# Substitutions in a minibinder against a glyoxalase-family protein

A tyrosine on one of the target's strands is the landmark of this site, meeting side chains from two helices of a 65-residue, three-helix minibinder. The target is a glyoxalase/fosfomycin resistance/dioxygenase domain-containing protein.

Target sequence: MKVRGVLTRIFLEPSRLNETVSFYEDLLGEKCALRFEYPEKGLELARIGTFLLIAGSADRVRPFENTRVTFLVDSMEDFEKFFRNHEASGASILDTPKEVPSGVNMRVKHPDGLVAEYVELTASDRA

Starting binder: MSPEEERELIEEAAIIMSALFSPEDRERYERLARNGKSPGEAEDYLQEFFEKILRLVRAAKEAMQ

Co-folded model of the target and the binder:
């Protein structure tokens, strides 16, 4: 059972995106790895290191903003078992594991109230 | 493009799709899975979504080169 990576999701107004990208580039010493518009959802996205910036008006970001963190994991089965074994401690699975083209996704509320997405990537199966 | 670069592109697209998969998208997928008129309709919905994301991510990466 291993966490392979962590992405922090940052939601912001479109007018703040350029300056926020620059801030994270300076903070991390890394260039923006990806930036593009997704007009169907009214969003623009940018990734710098472990930060995923999601810019849109309030109504466009609202469906996504409760999930603050993405954990990239090696085995969804192990993490599902872990969270089910910690229900007495206050953990709860909000969305059970679901196979999607991107892999397997699960959404969890931690005992401290943090809502996080857990993702097992299966990129080789999608080729 | 190298196999390693292609793998990284696909993984980026997968992360982006996961981030953009809203509760509304999940509900739509689940409705299609329960009540779809033809086999694979729910899977086709997800595949089209992923392919759009992949196309956008690829174009963005190439523009930055």
């Amino acid at each position: 059972m291993k966490v392979r990576g962590v992405l922090t999701r940052i939601f912001l107004e479109p007018s703040r995106l350029n300056e926020t990208v620059s801030f994270y580039e300076d903070l991390l010493g890394e260039k923006c790895a990806l930036r593009f518009e997704y007009p169907e959802k009214g969003l623009e996205l940018a990734r710098i290191g472990t930060f995923l910036l999601i810019a849109g008006s309030a109504d466009r970001v609202r469906p996504f903003e409760n999930t603050r963190v993405t954990f990239l994991v090696d085995s969804m089965e192990d993490f599902e078992k872990f969270f089910r074994n910690h229900e007495a401690s206050g953990a709860s699975i909000l969305d059970t594991p679901k196979e999607v083209p991107s892999g397997v996704n699960m959404r969890v509320k931690h005992p401290d109230g943090l809502v996080a997405e857990y993702v097992e990537l299966t990129a080789s199966d999608r080729a | 493009m190298s196999p390693e670069e292609e793998r990284e592109l696909i993984e980026e697209a997968a992360i982006i799709m996961s981030a953009l998969f809203s509760p509304e998208d999940r509900e739509r997928y689940e409705r299609l899975a329960r009540n779809g008129k033809s086999p694979g309709e729910a899977e086709d919905y997800l595949q089209e979504f992923f392919e759009k994301i992949l196309r956008l991510v690829r174009a963005a990466k190439e523009a930055m080169q």

That tyrosine, Tyr38, forms a hydrophobic patch with target Leu34, Phe36 and Leu45, bordered by charged Glu40, Lys41 and Arg47. Target Val100 and Pro101 offer a second nonpolar surface. All structures and binding outcomes here are computed, with no experiment behind them.

Each variant makes two substitutions in the baseline, the best binder so far. Only predicted improvements are carried forward.

## F21L and D25E

The F21L/D25E variant is predicted to bind less tightly than the baseline. Binder loop residue 21 trades a glancing contact with target Phe64 for packing against Val100, while binder Glu25 keeps the salt bridge to target Lys41. Binder Leu20 leaves that lysine, but no clear cause emerges.

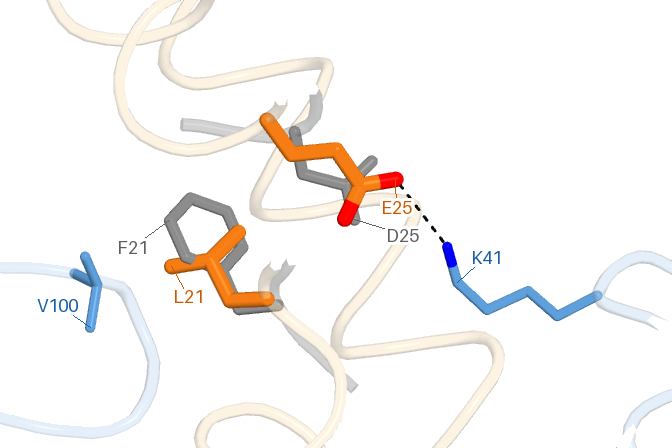
F21L and D25E, with old side chains gray, new ones orange, and target Lys41 and Val100 blue. Throughout, dashed lines are the polar contacts of just the one model drawn; the text counts only contacts that most of the models share.

## E11D and D25E

The modelled affinity of E11D/D25E seems about the same as the baseline's. Both substitutions conserve charge: the shorter Asp11 in binder helix 1 still meets target Leu121, and the longer Glu25 in helix 2 still pairs with target Lys41.

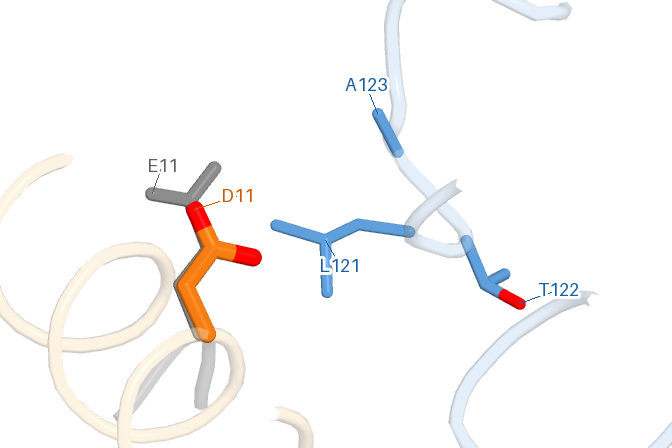
E11D beside target Leu121, Thr122 and Ala123.

## P23F and L46W

P23F with L46W is predicted to reduce affinity. Binder Phe23 in helix 2 stays peripheral, and Trp46 in helix 3 covers target Val100 and Pro101 as leucine did. Binder Leu20 and Asp25 both lose their hold on target Lys41, suggesting that the added bulk shifts the fit.

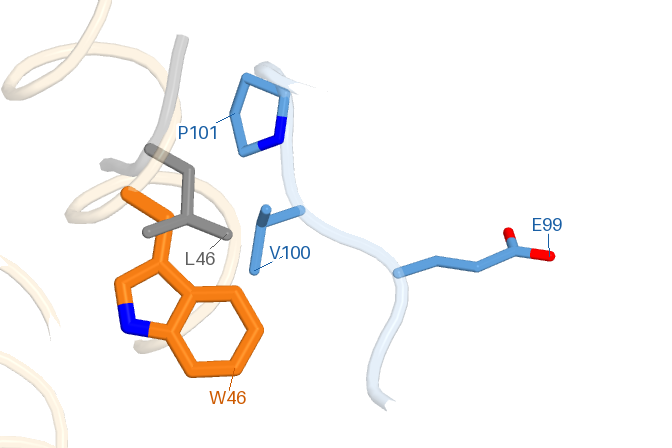
L46W beside target Glu99, Val100 and Pro101.

## I15V and R26E

With I15V and R26E in place, the target is expected to be engaged about as well as before. Binder Val15 retains target Leu7 and Leu72. The charge reversal at binder position 26 swaps a salt bridge to target Asp95 for one to Lys98, plausibly an even exchange.

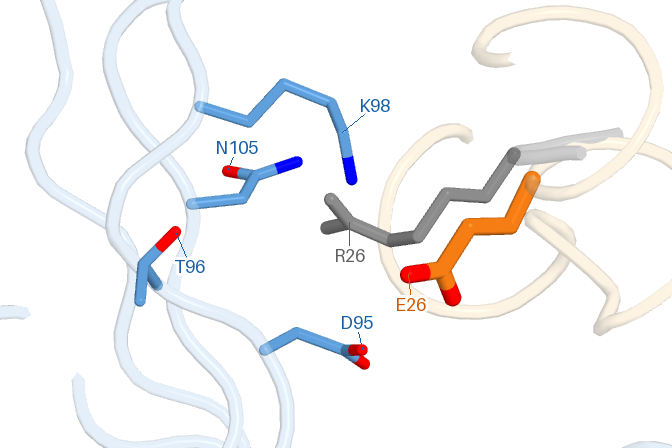
R26E with target Asp95, Thr96, Lys98 and Asn105.

## E12L and F49N

After E12L and F49N, computed affinity is roughly level with the baseline. Binder Leu12 keeps target Leu34 but gives up the salt bridge to Arg47, and binder position 49 sheds only marginal contacts. A new backbone hydrogen bond from binder Leu20 to target Lys41 may compensate.

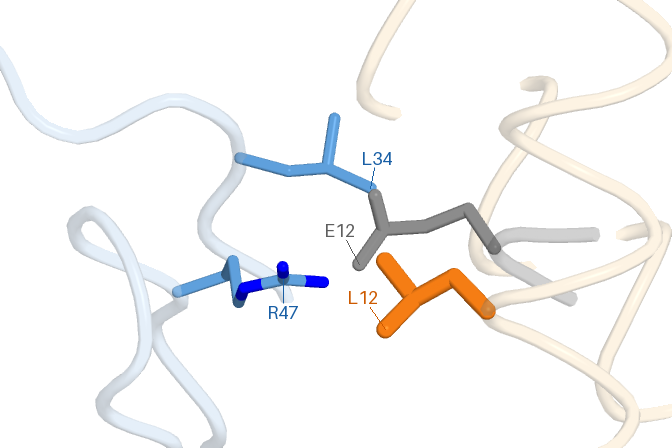
E12L with target Leu34 and Arg47.

## L20S and K61M

L20S with K61M produces looser predicted binding. The binder's small, polar Ser20 keeps target Tyr38 and makes a backbone hydrogen bond to Lys41, but no longer reaches Leu45. Binder Met61 loses lysine's hydrogen bond to the target Ala33 backbone. Either loss could matter.

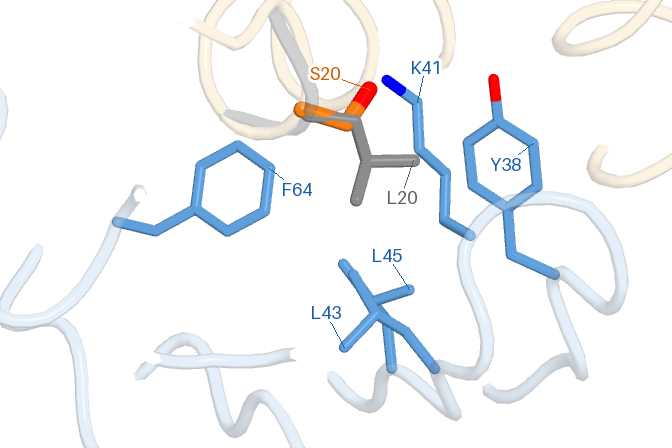
L20S among target Tyr38, Lys41, Leu43, Leu45 and Phe64.

## E12W and D25W

The E12W/D25W variant binds less tightly than the baseline in the model. Both salt bridges, to target Arg47 and Lys41, disappear. Binder Trp12 still leans against the arginine, but Trp25 finds no stable partner, so the large rings apparently return too little for the charges removed.

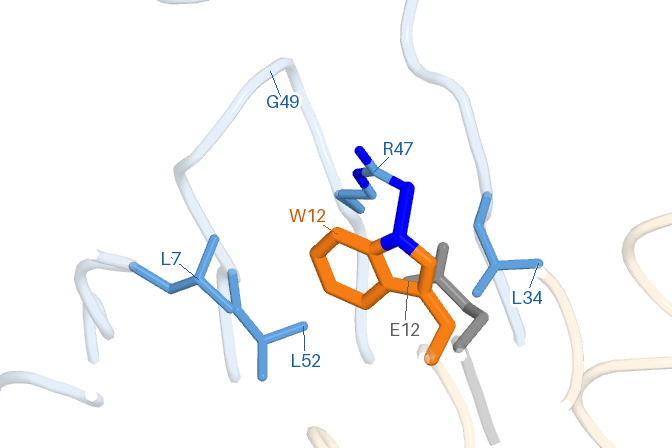
E12W near target Leu7, Leu34, Arg47 and Leu52.

## M17F and F49L

Predicted affinity is higher for M17F/F49L, which becomes the baseline. In binder helix 1, Phe17 rests against target Val100, whereas methionine met Pro101. In helix 3, Leu49 drops faint contacts with target Tyr38 and Lys41. A rigid ring may suit the nonpolar surface around target Val100, though neither substitution is tested alone.

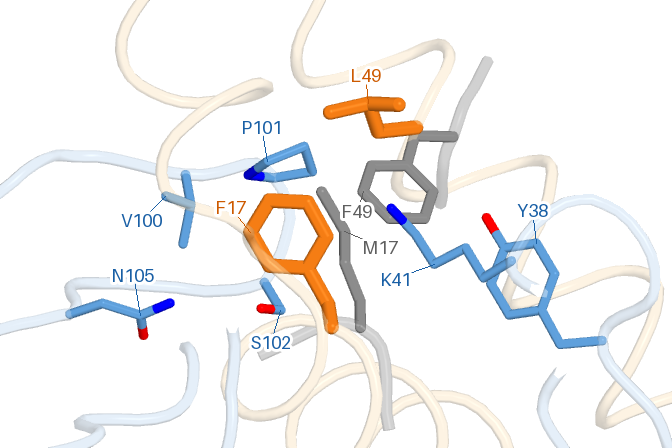
M17F and F49L with target Tyr38, Lys41, Val100 and Pro101.

## A14K and V57Y

A14K with V57Y is predicted to weaken binding. Binder Lys14 reaches farther than alanine and hydrogen-bonds to target Thr122, while binder Tyr57 retains valine's partners, target Leu34 and Phe36. However, binder Glu11 leaves target Leu121 and binder Glu12 leaves target Arg47, perhaps displaced to accommodate the larger residues.

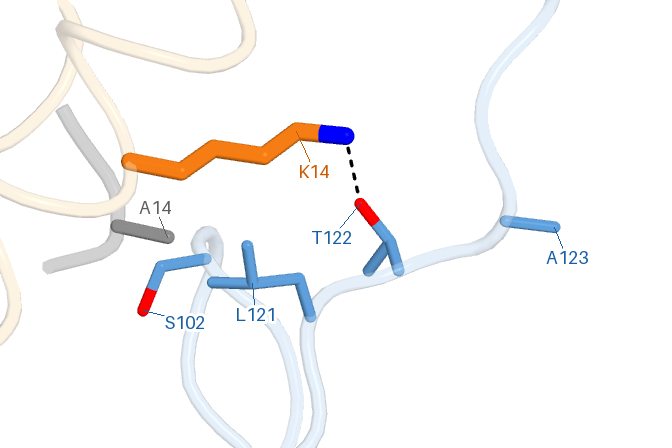
A14K near target Ser102, Leu121 and Thr122.

## F17M and R26E

With F17M and R26E, modelled engagement is worse than the baseline's. Binder residue 17 returns from target Val100 to Pro101. Binder Glu26 pairs with target Lys98 but sits near the negative Asp95, arginine's former partner. Since R26E was tolerated alongside I15V, losing the ring is a plausible but unproven cause.

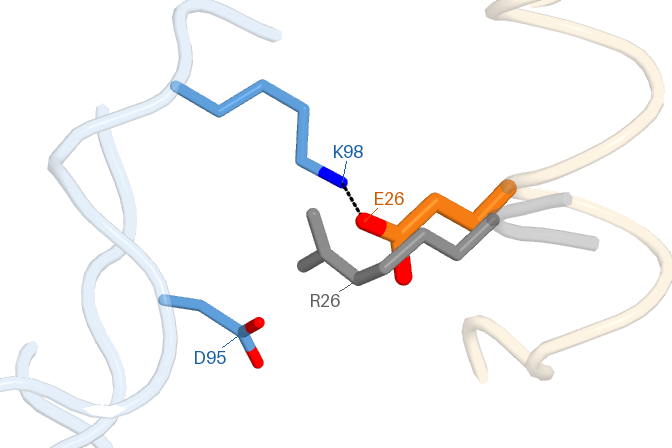
R26E with target Asp95 and Lys98.

## S18L and A60G

After S18L and A60G, the binder shows a predicted gain in affinity, and both are carried forward. Binder Ser18 lay against target Glu117; Leu18 instead reaches target Val100, Asn105 and Val119, probably burying more nonpolar surface. Binder Gly60, like alanine, only grazes the target, while nearby Met64 adds contacts with target Cys32 and Arg35.

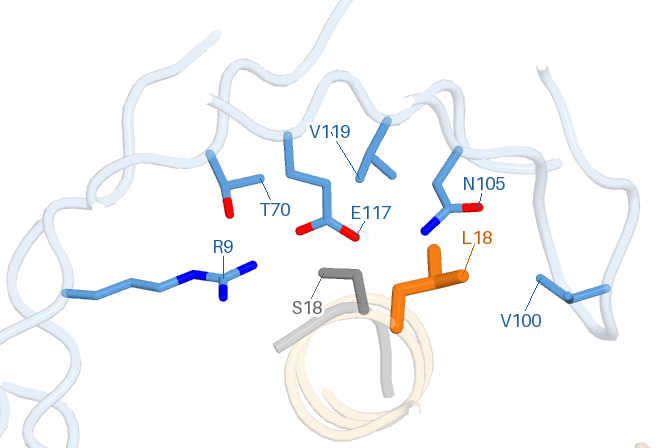
S18L among target Val100, Asn105, Glu117 and Val119.

## I53W and L56S

I53W with L56S produces far looser computed binding. In binder helix 3, Trp53 extends beyond target Tyr38 to Phe36 and Leu45, but binder Ser56 gives up leucine's packing across both aromatic rings. Uncovering that patch, crowding it with tryptophan, or both could explain the large drop.

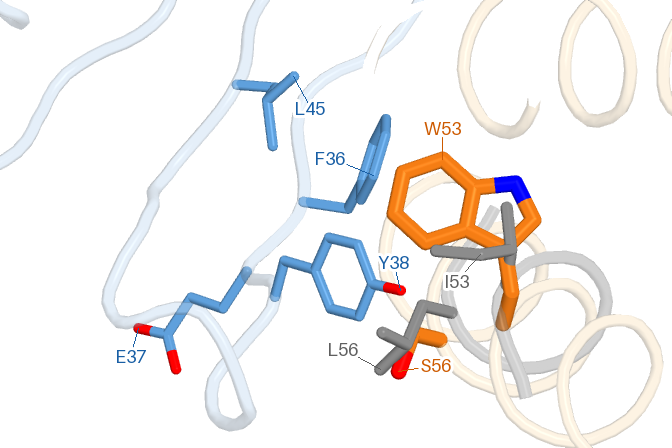
I53W and L56S with target Phe36, Glu37, Tyr38 and Leu45.

## D25E and K61R

The D25E/K61R variant is predicted to bind more tightly and becomes the baseline. The direct contacts persist: binder Glu25 pairs with target Lys41, and binder Arg61 lies against target Leu34, near the similarly charged Arg47. The gain may come indirectly, through new backbone hydrogen bonds from binder Leu20 to target Lys41 and from binder Gly60 to target Arg35.

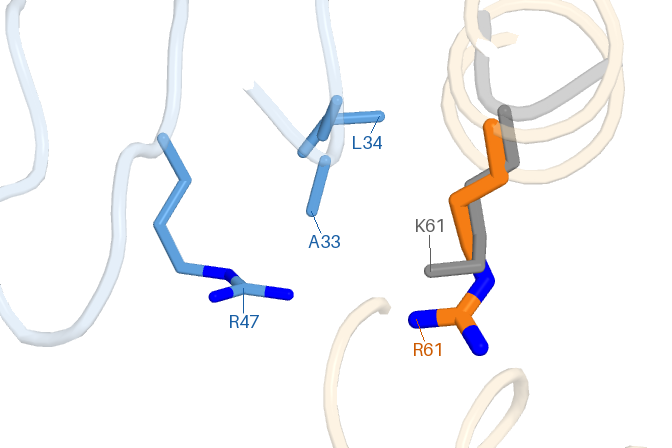
K61R beside target Ala33, Leu34 and Arg47.

## E12D and A19T

Modelled affinity is lower for E12D/A19T. Binder Asp12 keeps the salt bridge to target Arg47 but loses glutamate's packing against it and Leu34. Binder Thr19 presses on target Arg9 and Leu52, which alanine only brushed, so the added contact may represent crowding.

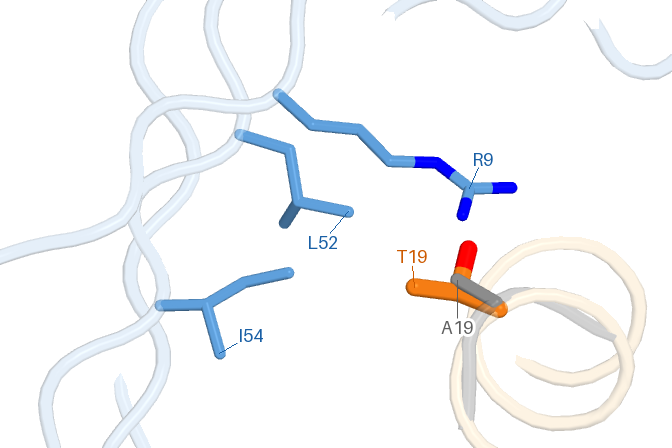
A19T beside target Arg9, Leu52 and Ile54.

## E11D and I53T

E11D with I53T is predicted to roughly preserve affinity. Binder Asp11 keeps target Leu121 but loses a salt bridge to Arg126, and binder Thr53 largely withdraws from target Tyr38. These contacts may be dispensable, or offset by gains such as binder Leu46 meeting target Val100.

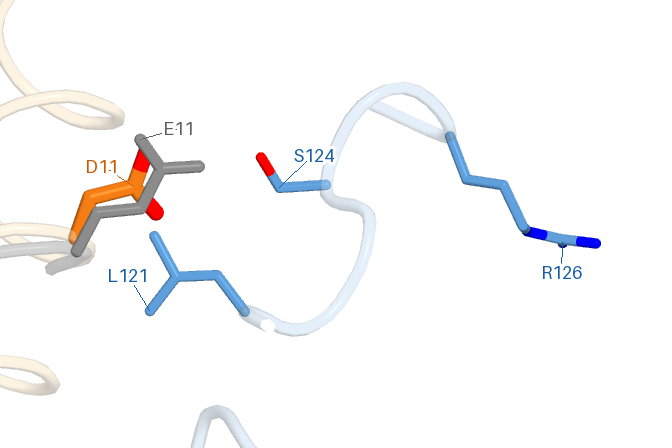
E11D with target Leu121, Ser124 and Arg126.

## I15H and L56F

With I15H and L56F in place, predicted binding is poorer. The binder's more polar His15 shifts from target Leu72 to Leu7, while binder Phe56 retains target Phe36 and Tyr38. Binder Gly60 loses its hydrogen bond to target Arg35, suggesting that helix 3 sits less snugly.

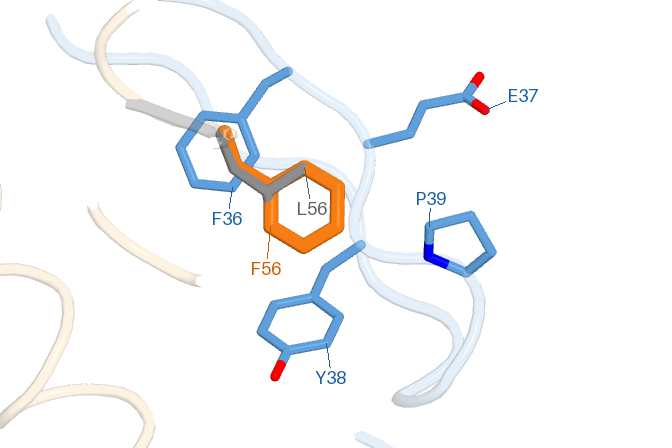
L56F beside target Phe36, Glu37, Tyr38 and Pro39.

## F17V and E25V

After F17V and E25V, the binder shows a large loss in predicted affinity. Binder Val17 falls short of target Pro101, where the ring rests in this baseline. Binder Val25 cannot form the salt bridge to target Lys41, and binder Leu20 also releases that lysine. Weakening two separate anchors may account for the severity.

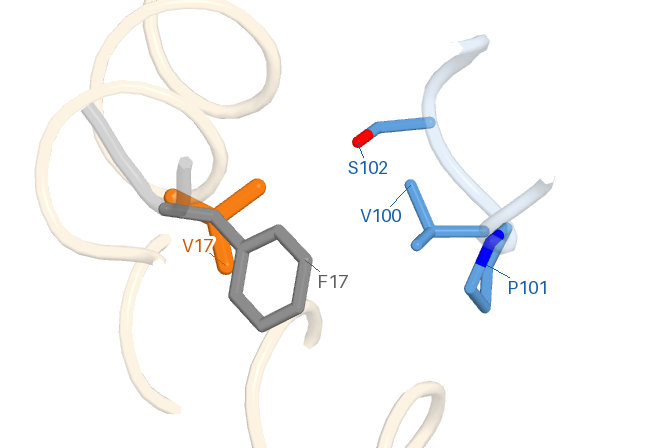
F17V near target Val100, Pro101 and Ser102.

## I16V and L56Y

I16V with L56Y produces looser modelled binding. Binder Val16 keeps target Phe36 but loses Leu52. Binder Tyr56 retains leucine's aromatic partners, reaches target Pro39 and hydrogen-bonds to Glu40. These additions apparently fail to offset the losses, which again include the bond between binder Gly60 and target Arg35.

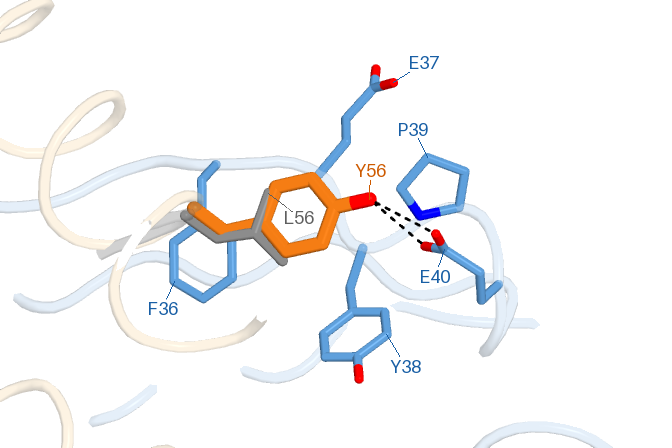
L56Y with target Phe36, Tyr38, Pro39 and Glu40.

## M17F, S18L, D25E, F49L, A60G and K61R together

The best design carries these six substitutions. It is predicted to bind far better than the starting binder, with a confidently modelled interface.

Final binder: MSPEEERELIEEAAIIFLALFSPEERERYERLARNGKSPGEAEDYLQELFEKILRLVRAGREAMQ

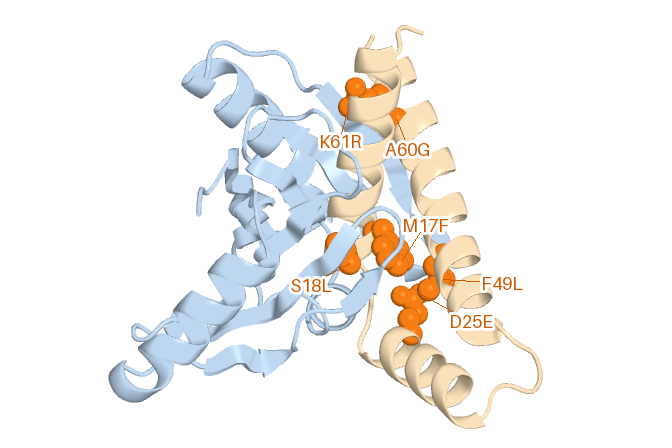
The final complex, with the target pale blue, the binder pale orange, and side chains that differ from the start as orange spheres.

## What this target wants

Because substitutions come in pairs, preferences at single positions are inferences. The predictions favor a hydrophobic face on binder helix 1: Phe17 and Leu18 toward target Val100, Pro101 and Val119, and aliphatic Ile16 and Leu20 toward the patch around target Phe36 and Tyr38. On helix 3, they favor Leu56 across those two rings, with Gly60 close enough for a backbone hydrogen bond to target Arg35 and Val57, Arg61 and Met64 against target Leu34.

Among charges, the clearest preference is an acid at binder position 25 facing target Lys41. The salt bridges from binder positions 11, 12 and 26 look more negotiable.

The predictions argue against uncharged residues at binder position 25, smaller side chains at 16, 17 or 20, and serine or aromatics at 56. Extra contacts alone are a poor guide, since variants with bulkier residues at binder positions 14, 19 or 53 add contacts yet lose predicted affinity.